The target is a Rieske domain-containing protein from Pseudomonadota.

Target sequence: MSFERGIVLAQLDALQDPGALVVVPHPDEPFASILLTRKGDRIAAFRNKCPHAGYPLQRSDGRVMVQEGRYIVCAAHGASFGIEDGRCAGGPCNNGDALERIAIVVRDGVVRVA

Starting antibody Fv, with each chain numbered sequentially: VH: QVQLQESGPGLVKPSETLSLTCTVSGGSISDSRFYWGWIRQPPGKGLEWIGSIYYSGSANYNPSLKSRVTISVDTSKNQFSLKMNSMTAADTAVYYCAREPKVKGWFGRRPPERYVAYWGQGTLVTVSS VL: QSALTQPPSVSGAPGQRVAISCTGSSANIGAGNEVHWYQQLPRTAPKLLIYGNGLLISGVPDRFSGSQSGTSASLVITGLQPEDEADYFCQSWDDSLNIIVFGTGTKVTVL

A model of the two together, with the target as the first chain:
């Protein structure tokens, strides 16, 4: 379930600010996906798995709901997570729950797995 | 990183048999997660799935082509092959080999569907006298 | 059905929105089978663009989106860019024929 170092996840200019985007790093494994988030200069990546019930966070059209420019809202049950830190901020997630962070590097306008 | 490379003749005479081989590198043809497919594209036209094979030798063919197509696998060479009999000008196309994952969805989805995750670069086969 | 139906071409100016329809039958898209999209740049092999209706392959910008309703699917490109000029193919699984079925293909032209 680890992602290979150096895989290109997105062009920085292609990320909405603030925004979130689910991408599939390996075409062979469409359900091993990564959630990318952006708020200003802060780019983060998380495993696309809600800690509440293990569901992916995106809607059926692949889009991720971002509320007030601050929260990622899981489409399944409405759990919300901080856009920068991925920590549970409300809904059916528990205190201390968080999205699992994936290490990334941003270099020359490109977001890659670290 | 998996790579798929087609090889075979670029020119085939009418009524003769096309024989193509796909060599798999960066992965194993015996990986149980994958089917191995052939797809063709006439110049300037759309894609037609020809068929695919599992490493055990079990093959599945497009009914429109089934009567003249055989796909086979050679696990010792990490290769799979396409034979197509009775070639005509209408069979002129770029031929691609493909890796087709078996995917089980989340949440009790239907039986596994297939799609193409990786394509070879393609080889043009011209059928001409 | 041996092919899903797509318009032969669509065009738009840079920055505009284009949509590509993909129409199938009750045996494929209408059976609830996922619709996948492939981009084929000039003189290259096709490449998976979207798995299912909305899962973008890494590196694909989020101005690409897919959706499905009934027996049809749609690929939408917003903010059209010159590099989006390519052929686009939809694909599903056909339950009655037990095959992969591709769409007829759509050429996107950027004006």
């Amino acid at each position: 379930m680890s992602f290979e170092r150096g895989i290109v996840l997105a062009q920085l200019d292609a990320l909405q600010d603030p925004g979130a985007l689910v991408v599939v790093p390996h075409p062979d494994e469409p359900f091993a996906s990564i959630l990318l988030t952006r708020k200003g200069d802060r780019i983060a990546a998380f495993r696309n798995k809600c800690p509440h019930a293990g569901y992916p966070l995106q809607r059926s059209d692949g889009r991720v709901m971002v509320q007030e420019g601050r929260y990622i809202v899981c489409a399944a049950h409405g759990a919300s997570f901080g856009i920068e830190d991925g920590r549970c901020a409300g809904g059916p997630c528990n205190n201390g729950d968080a999205l699992e962070r994936i290490a990334i590097v941003v270099r020359d306008g490109v977001v890659r797995v670290a | 990183q998996v790579q798929l490379q087609e090889s075979g003749p670029g020119l085939v005479k009418p009524s003769e048999t096309l024989s193509l081989t796909c060599t798999v590198s960066g992965g194993s043809i015996s990986d149980s997660r994958f089917y191995w497919g052939w797809i063709r594209q006439p110049p300037g036209k759309g894609l037609e799935w020809i068929g695919s094979i599992y490493y055990s030798g079990s093959a599945n063919y497009n009914p429109s082509l089934k009567s003249r197509v055989t796909i086979s696998v050679d696990t010792s060479k990490n290769q799979f092959s396409l034979k197509m009999n009775s070639m005509t000008a209408a069979d002129t196309a770029v031929y691609y080999c493909a890796r087709e994952p078996k995917v089980k969805g989340w949440f009790g989805r239907r039986p596994p569907e297939r799609y193409v995750a990786y394509w070879g670069q393609g080889t043009l086969v011209t059928v001409s006298s | 059905q041996s092919a899903l139906t797509q318009p032969p071409s669509v065009s738009g100016a840079p920055g505009q929105r284009v949509a590509i329809s993909c129409t199938g039958s009750s045996a494929n898209i209408g059976a609830g089978n996922e619709v996948h999209w492939y981009q084929q740049l000039p003189r290259t092999a096709p490449k998976l663009l979207i798995y299912g209706n909305g899962l973008l392959i890494s590196g694909v910008p989020d101005r690409f989106s897919g959706s499905q309703s009934g027996t049809s699917a749609s690929l939408v490109i917003t903010g059209l860019q010159p590099e989006d000029e390519a052929d686009y193919f939809c694909q599903s699984w056909d339950d009655s024929l037990n095959i992969i079925v591709f769409g007829t293909g759509t050429k996107v032209t950027v004006l």

All structures and changes in binding described here are computed predictions, and none has been measured.

## Round 1: heavy Y115L

Heavy Y115, in CDR-H3, forms a hydrogen bond to the backbone of target P27. With Y115L, the design is predicted to bind far worse, and the starting design remains the running best.

The variant cannot be placed reliably on the target. Leucine has neither a ring nor a side-chain group that can form hydrogen bonds, so losing the link to P27 is a plausible cause.

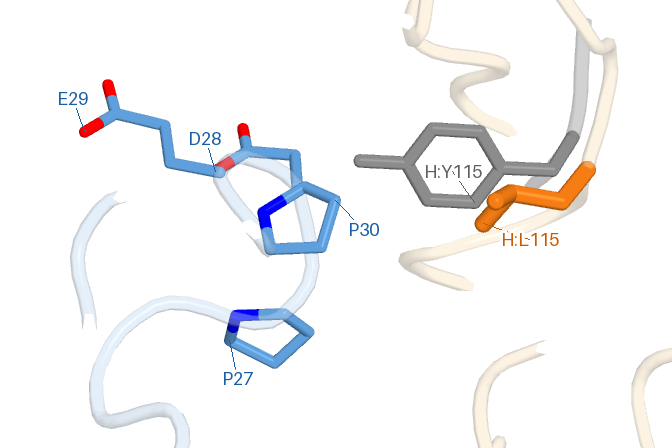
Heavy Y115L beside target P27, D28, E29 and P30, with the old side chain in gray, the new one in orange and target residues in blue. These views use one predicted model apiece and draw its polar contacts as dashes; only those that persist from model to model count as bonds in the text.

## Round 2: heavy G105F, light Y51G

Heavy G105, in CDR-H3, only grazes target F31, while the framework residue light Y51 rests against target P30 and F31. Together, G105F and Y51G are expected to reduce affinity sharply, and neither is kept.

No dependable model of the complex emerges. Removing the tyrosine ring may leave a gap, or phenylalanine may crowd a loop that needs glycine's flexibility, but the two effects cannot be separated.

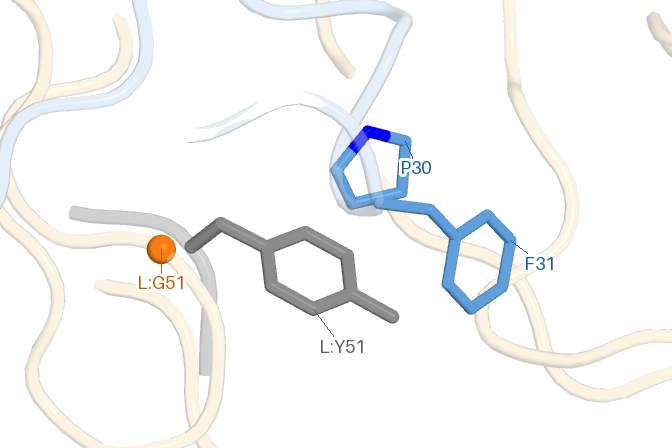
Light Y51G with target P30 and F31.

## Round 3: heavy A117T

Heavy A117, in CDR-H3, sits against target P27 and D28. The A117T variant is far inferior by the score and is dropped.

Its position on the target is uncertain. Threonine adds only a methyl and a hydroxyl, so a penalty this large suggests that the site has little room for a branched side chain.

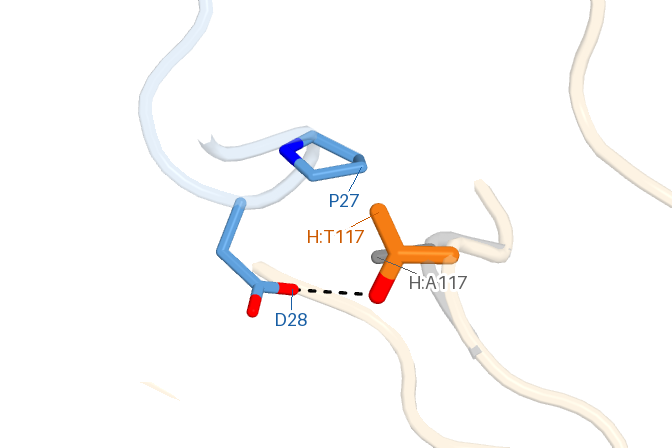
Heavy A117T next to target P27 and D28.

## Round 4: heavy F34H, heavy K104M

Heavy F34, in CDR-H1, lies against target D28, and heavy K104, in CDR-H3, makes marginal contact with target F31. With F34H and K104M, the design is predicted to bind worse, so the running best is unchanged.

The antibody now docks differently. Heavy H34 touches target G90 and forms a hydrogen bond to the backbone of G91, while heavy M104 meets target M65 and Q67. These contacts apparently do not make up for leaving the original arrangement, and either mutation could be behind the shift.

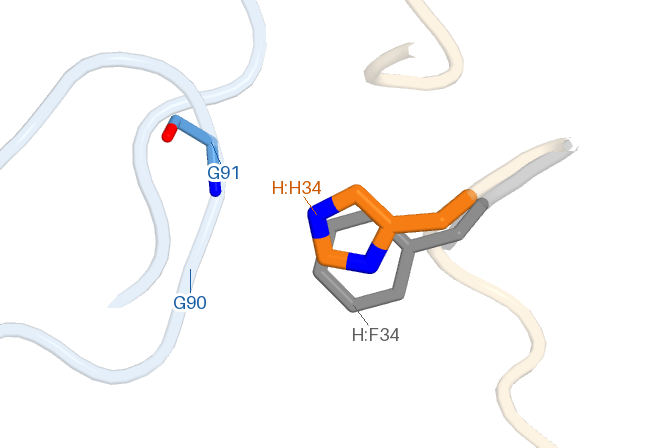
Heavy F34H near target G90 and G91, with the old binder superimposed on the new pose.

## Round 5: heavy P101T

Heavy P101, in CDR-H3, also contacts target D28. P101T is expected to reduce affinity greatly, and proline stays.

The prediction yields no trustworthy binding mode. Proline restricts the backbone, so it may hold CDR-H3 in a shape that fits around D28, which threonine would do less well.

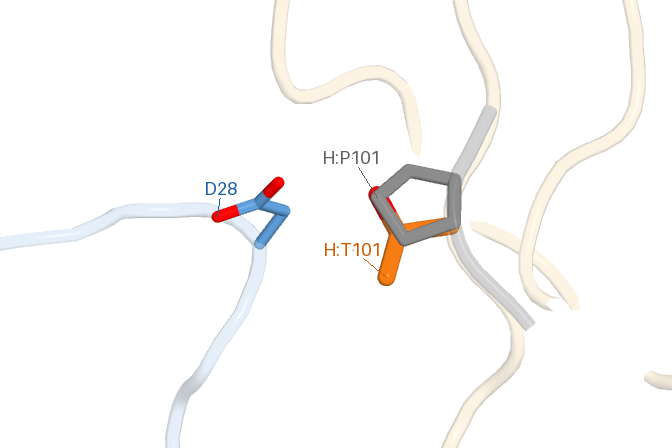
Heavy P101T beside target D28.

## Round 6: light Y51F, light S58I

Light Y51 contacts target P30 and F31. Light S58, in CDR-L2, touches target L9 and V23 and forms hydrogen bonds to the backbone of target V24 through both its backbone and its side chain. Combining Y51F and S58I gives a design that is inferior by the score, and both are set aside.

Light F51 keeps the same partners. Light I58 retains the backbone bond to V24 and now lies against target V8, L9 and P25, but the side-chain bond is gone, as is a backbone bond between light G59 and target L9. The bulkier isoleucine may disturb this close pairing of backbones, though Y51F could also contribute.

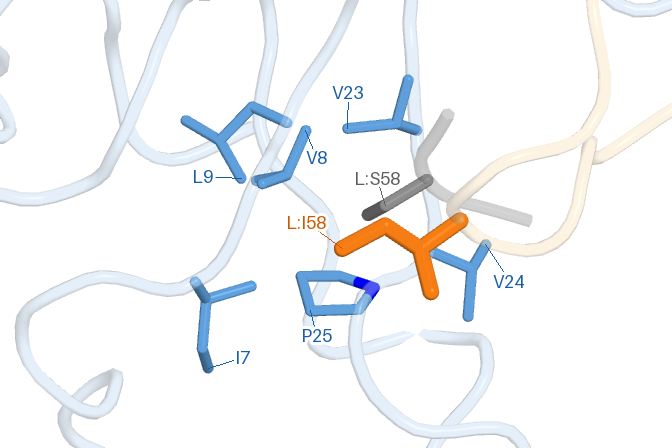
Light S58I among target I7, V8, L9, V23, V24 and P25.

## Round 7: light Y51I

Light Y51, whose ring meets target P30 and F31, now changes alone. Y51I is expected to enhance affinity, and this variant becomes the running best.

Light I51 contacts target P27 and P30. Nearby, heavy P112 comes into contact with target P30 and F31, while light L55 loses touch with F31. A compact hydrophobic side chain probably suits the two prolines and may let the target loop settle closer to CDR-H3.

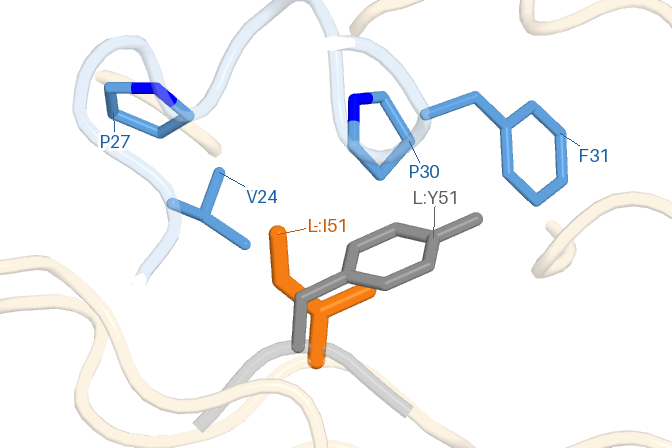
Light Y51I with target V24, P27, P30 and F31.

## Round 8: heavy V103F

Heavy V103, in CDR-H3, rests on target P30 and F31. The V103F variant is predicted to bind worse than the running best, so valine is retained.

Phenylalanine touches the same residues, and the contacts alone do not explain the loss. The ring may simply be too large for a space that valine already fills.

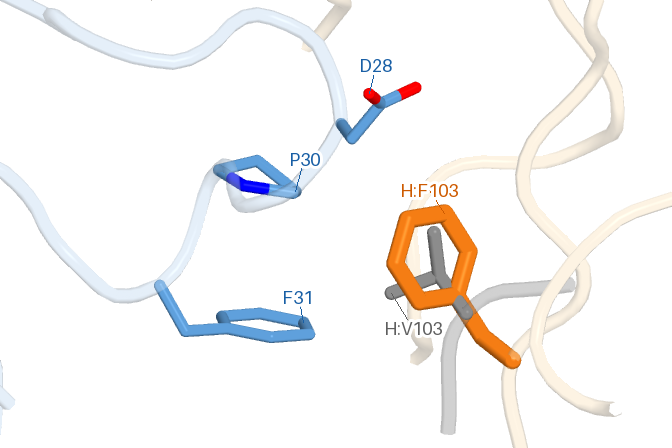
Heavy V103F near target D28, P30 and F31.

## Round 9: heavy Y115M, light N53K

Heavy Y115 supplies the hydrogen bond to target P27, and light N53, in CDR-L2, skims the target loop from R59 to G62. By the score, the design with Y115M and N53K is far inferior, and it is discarded.

Heavy M115 touches target P30 but makes no bond to P27, and heavy P112 loses its contacts with P30 and F31. Light K53 gains a backbone bond with target G62, light I51 reaches target V24, and light L55 reaches target Q58. Given round 1, losing the tyrosine is the likelier cause, although this pair does not isolate it.

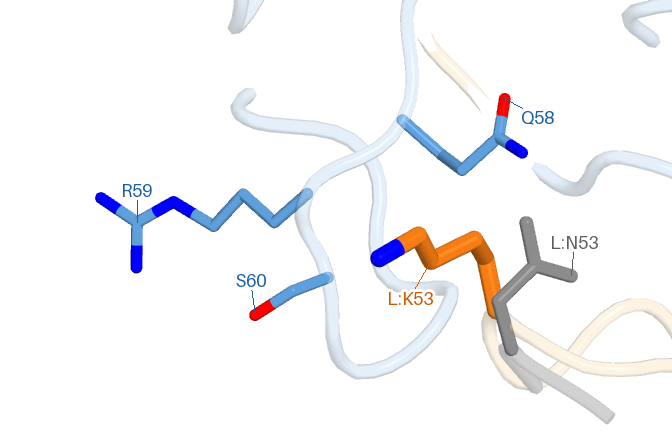
Light N53K beside target Q58, R59 and S60.

## Round 10: heavy V103T, light I51Y

Heavy V103 contacts target P30 and F31, and light I51 contacts target P27 and P30. V103T, paired with the reversion I51Y, is expected to reduce affinity, and the running best stands.

Heavy T103 only brushes F31. Light Y51 returns to P30 and F31, and heavy P112 loses both, reversing its gain in round 7. Heavy Y115 picks up P30, and light S58 regains a hydrogen bond to the backbone of target V24. The reversion alone could account for the result, though a polar threonine may also suit this hydrophobic patch poorly.

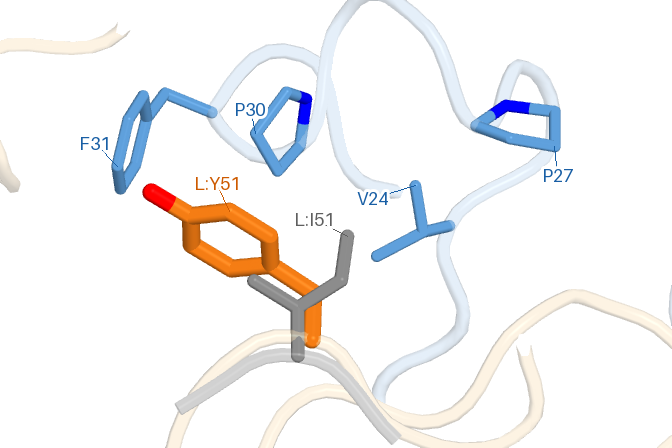
Light I51Y with target V24, P27, P30 and F31.

## Round 11: heavy R99N, heavy A117Y

In CDR-H3, heavy R99 forms a salt bridge with target D28, and heavy A117 touches target P27. The variant carrying R99N and A117Y is predicted to bind much worse and is not carried forward.

It has no reliable docked structure. Asparagine cannot replace the positive charge facing D28, and tyrosine is likely to crowd a site where even threonine was unfavorable. Either might be enough.

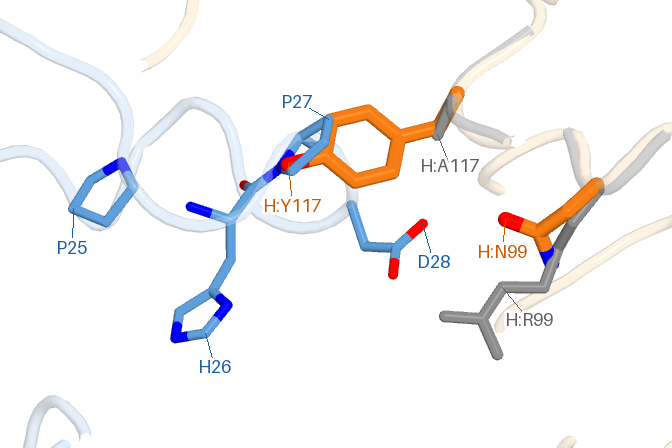
Heavy A117Y and R99N near target P25, H26, P27 and D28, with the variant superimposed on the earlier design's pose.

## Round 12: heavy W106M and P112Y, light N53D and S58A

In CDR-H3, heavy W106 contacts target F31 and P56, and heavy P112 contacts target P30 and F31. Light N53 lies at the edge of target R59 to G62, while light S58 touches target L9 and V23 and bonds to the backbones of V8 and V24. With all four mutations, the design is superior by the score and becomes the running best.

Heavy M106 keeps F31, heavy F107 picks up P56, and heavy Y112 covers P30 and F31. Light D53 forms a backbone bond with G62, as lysine did, so that bond seems not to depend on charge. Light A58 keeps L9, V23 and the backbone bond to V24, and adds target P25, though the bond to V8 is lost. Alanine may fit between the paired backbones more easily than isoleucine, but no single mutation can be credited.

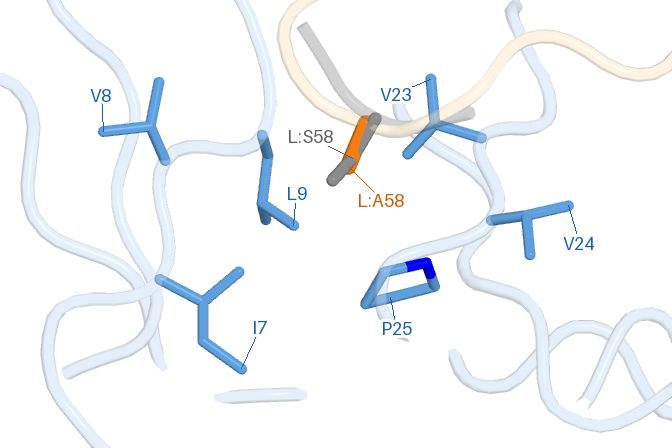
Light S58A among target I7, V8, L9, V23, V24 and P25.

## Round 13: heavy R99F, F107L and Y115T, light I57L

Heavy R99 pairs with target D28, heavy F107 in CDR-H3 covers target G54, Y55 and P56, and heavy Y115 bonds to target P27. Light I57, in CDR-L2, touches target V24 and P27. This set of mutations is expected to reduce affinity severely, and none is kept.

The complex cannot be modelled with confidence. Removing the salt bridge and the hydrogen bond together is a likely cause, while the effect of the two leucines remains unknown.

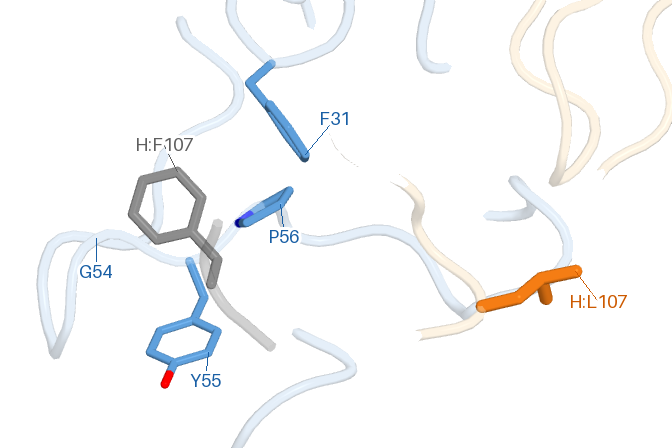
Heavy F107L near target F31, G54, Y55 and P56, with the variant superimposed on the earlier design's pose.

## Round 14: heavy R110G, light E34L

Heavy R110, in CDR-H3, scarcely reaches target F31, and light E34, in CDR-L1, has no consistent contact with the target. With R110G and E34L, the design is predicted to bind better and becomes the running best.

Neither new residue makes a lasting target contact, but the neighboring heavy R109 now meets target Q58. The benefit is probably indirect. Glycine may let the loop reposition that arginine, or leucine may improve packing within the antibody.

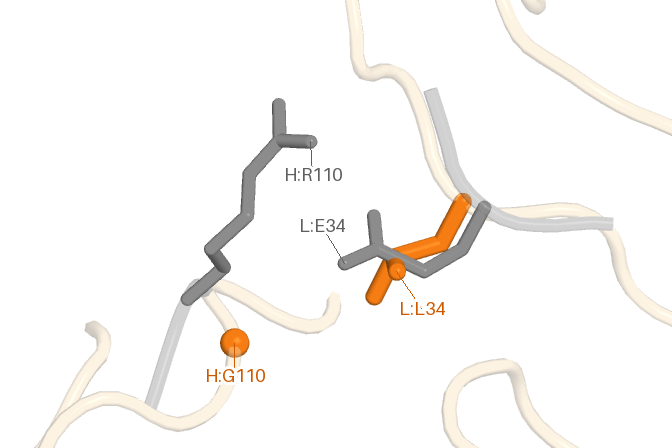
Heavy R110G and light E34L, with no target residue close enough to be drawn.

## The resulting design

The best design overall comes from round 14 and is predicted to bind far better than the start, with a confidently modelled interface. It carries heavy W106M, R110G and P112Y, and light E34L, Y51I, N53D and S58A.

Final sequence: VH: QVQLQESGPGLVKPSETLSLTCTVSGGSISDSRFYWGWIRQPPGKGLEWIGSIYYSGSANYNPSLKSRVTISVDTSKNQFSLKMNSMTAADTAVYYCAREPKVKGMFGRGPYERYVAYWGQGTLVTVSS VL: QSALTQPPSVSGAPGQRVAISCTGSSANIGAGNLVHWYQQLPRTAPKLLIIGDGLLIAGVPDRFSGSQSGTSASLVITGLQPEDEADYFCQSWDDSLNIIVFGTGTKVTVL

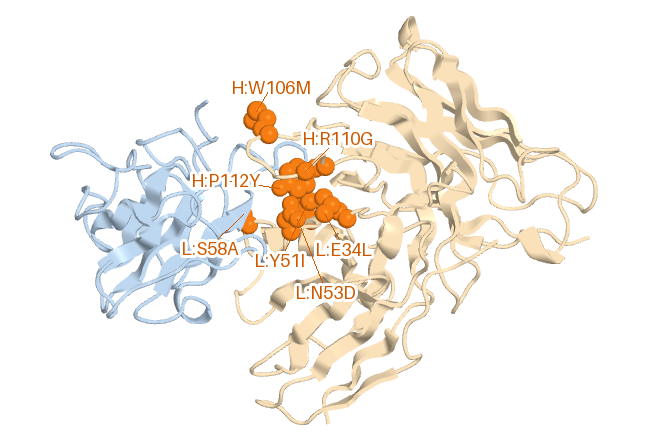
The whole final complex, with the target in pale blue, the binder in pale orange and side chains that differ from the start as orange spheres.

## What this target wants

The predictions favor a binder that closely surrounds the target loop from P27 to F31. Arginines at heavy 99 and 33 pair with target D28 and E29, heavy Y115 bonds to the backbone of target P27, and heavy F34, P101, A117 and Y118 enclose this stretch. Target P30 and F31 favor hydrophobic or aromatic partners: compact ones at heavy 103 and light 51, joined in the best design by heavy M106 and Y112.

On the flanks, light L56, A58 and G59 pair through their backbones with target V24 and L9, and a small side chain at light 58 appears to suit that arrangement. Heavy F107 covers target G54 to P56, and heavy R109 bonds to the backbone of target Q58 and R59.

The predictions argue most clearly against replacing heavy Y115 or P101 and against enlarging heavy A117 or V103. Removing the charge at heavy 99 also looks unfavorable, though it was tried only alongside other mutations. The predicted gains come from adjusting nearby residues while leaving that core intact.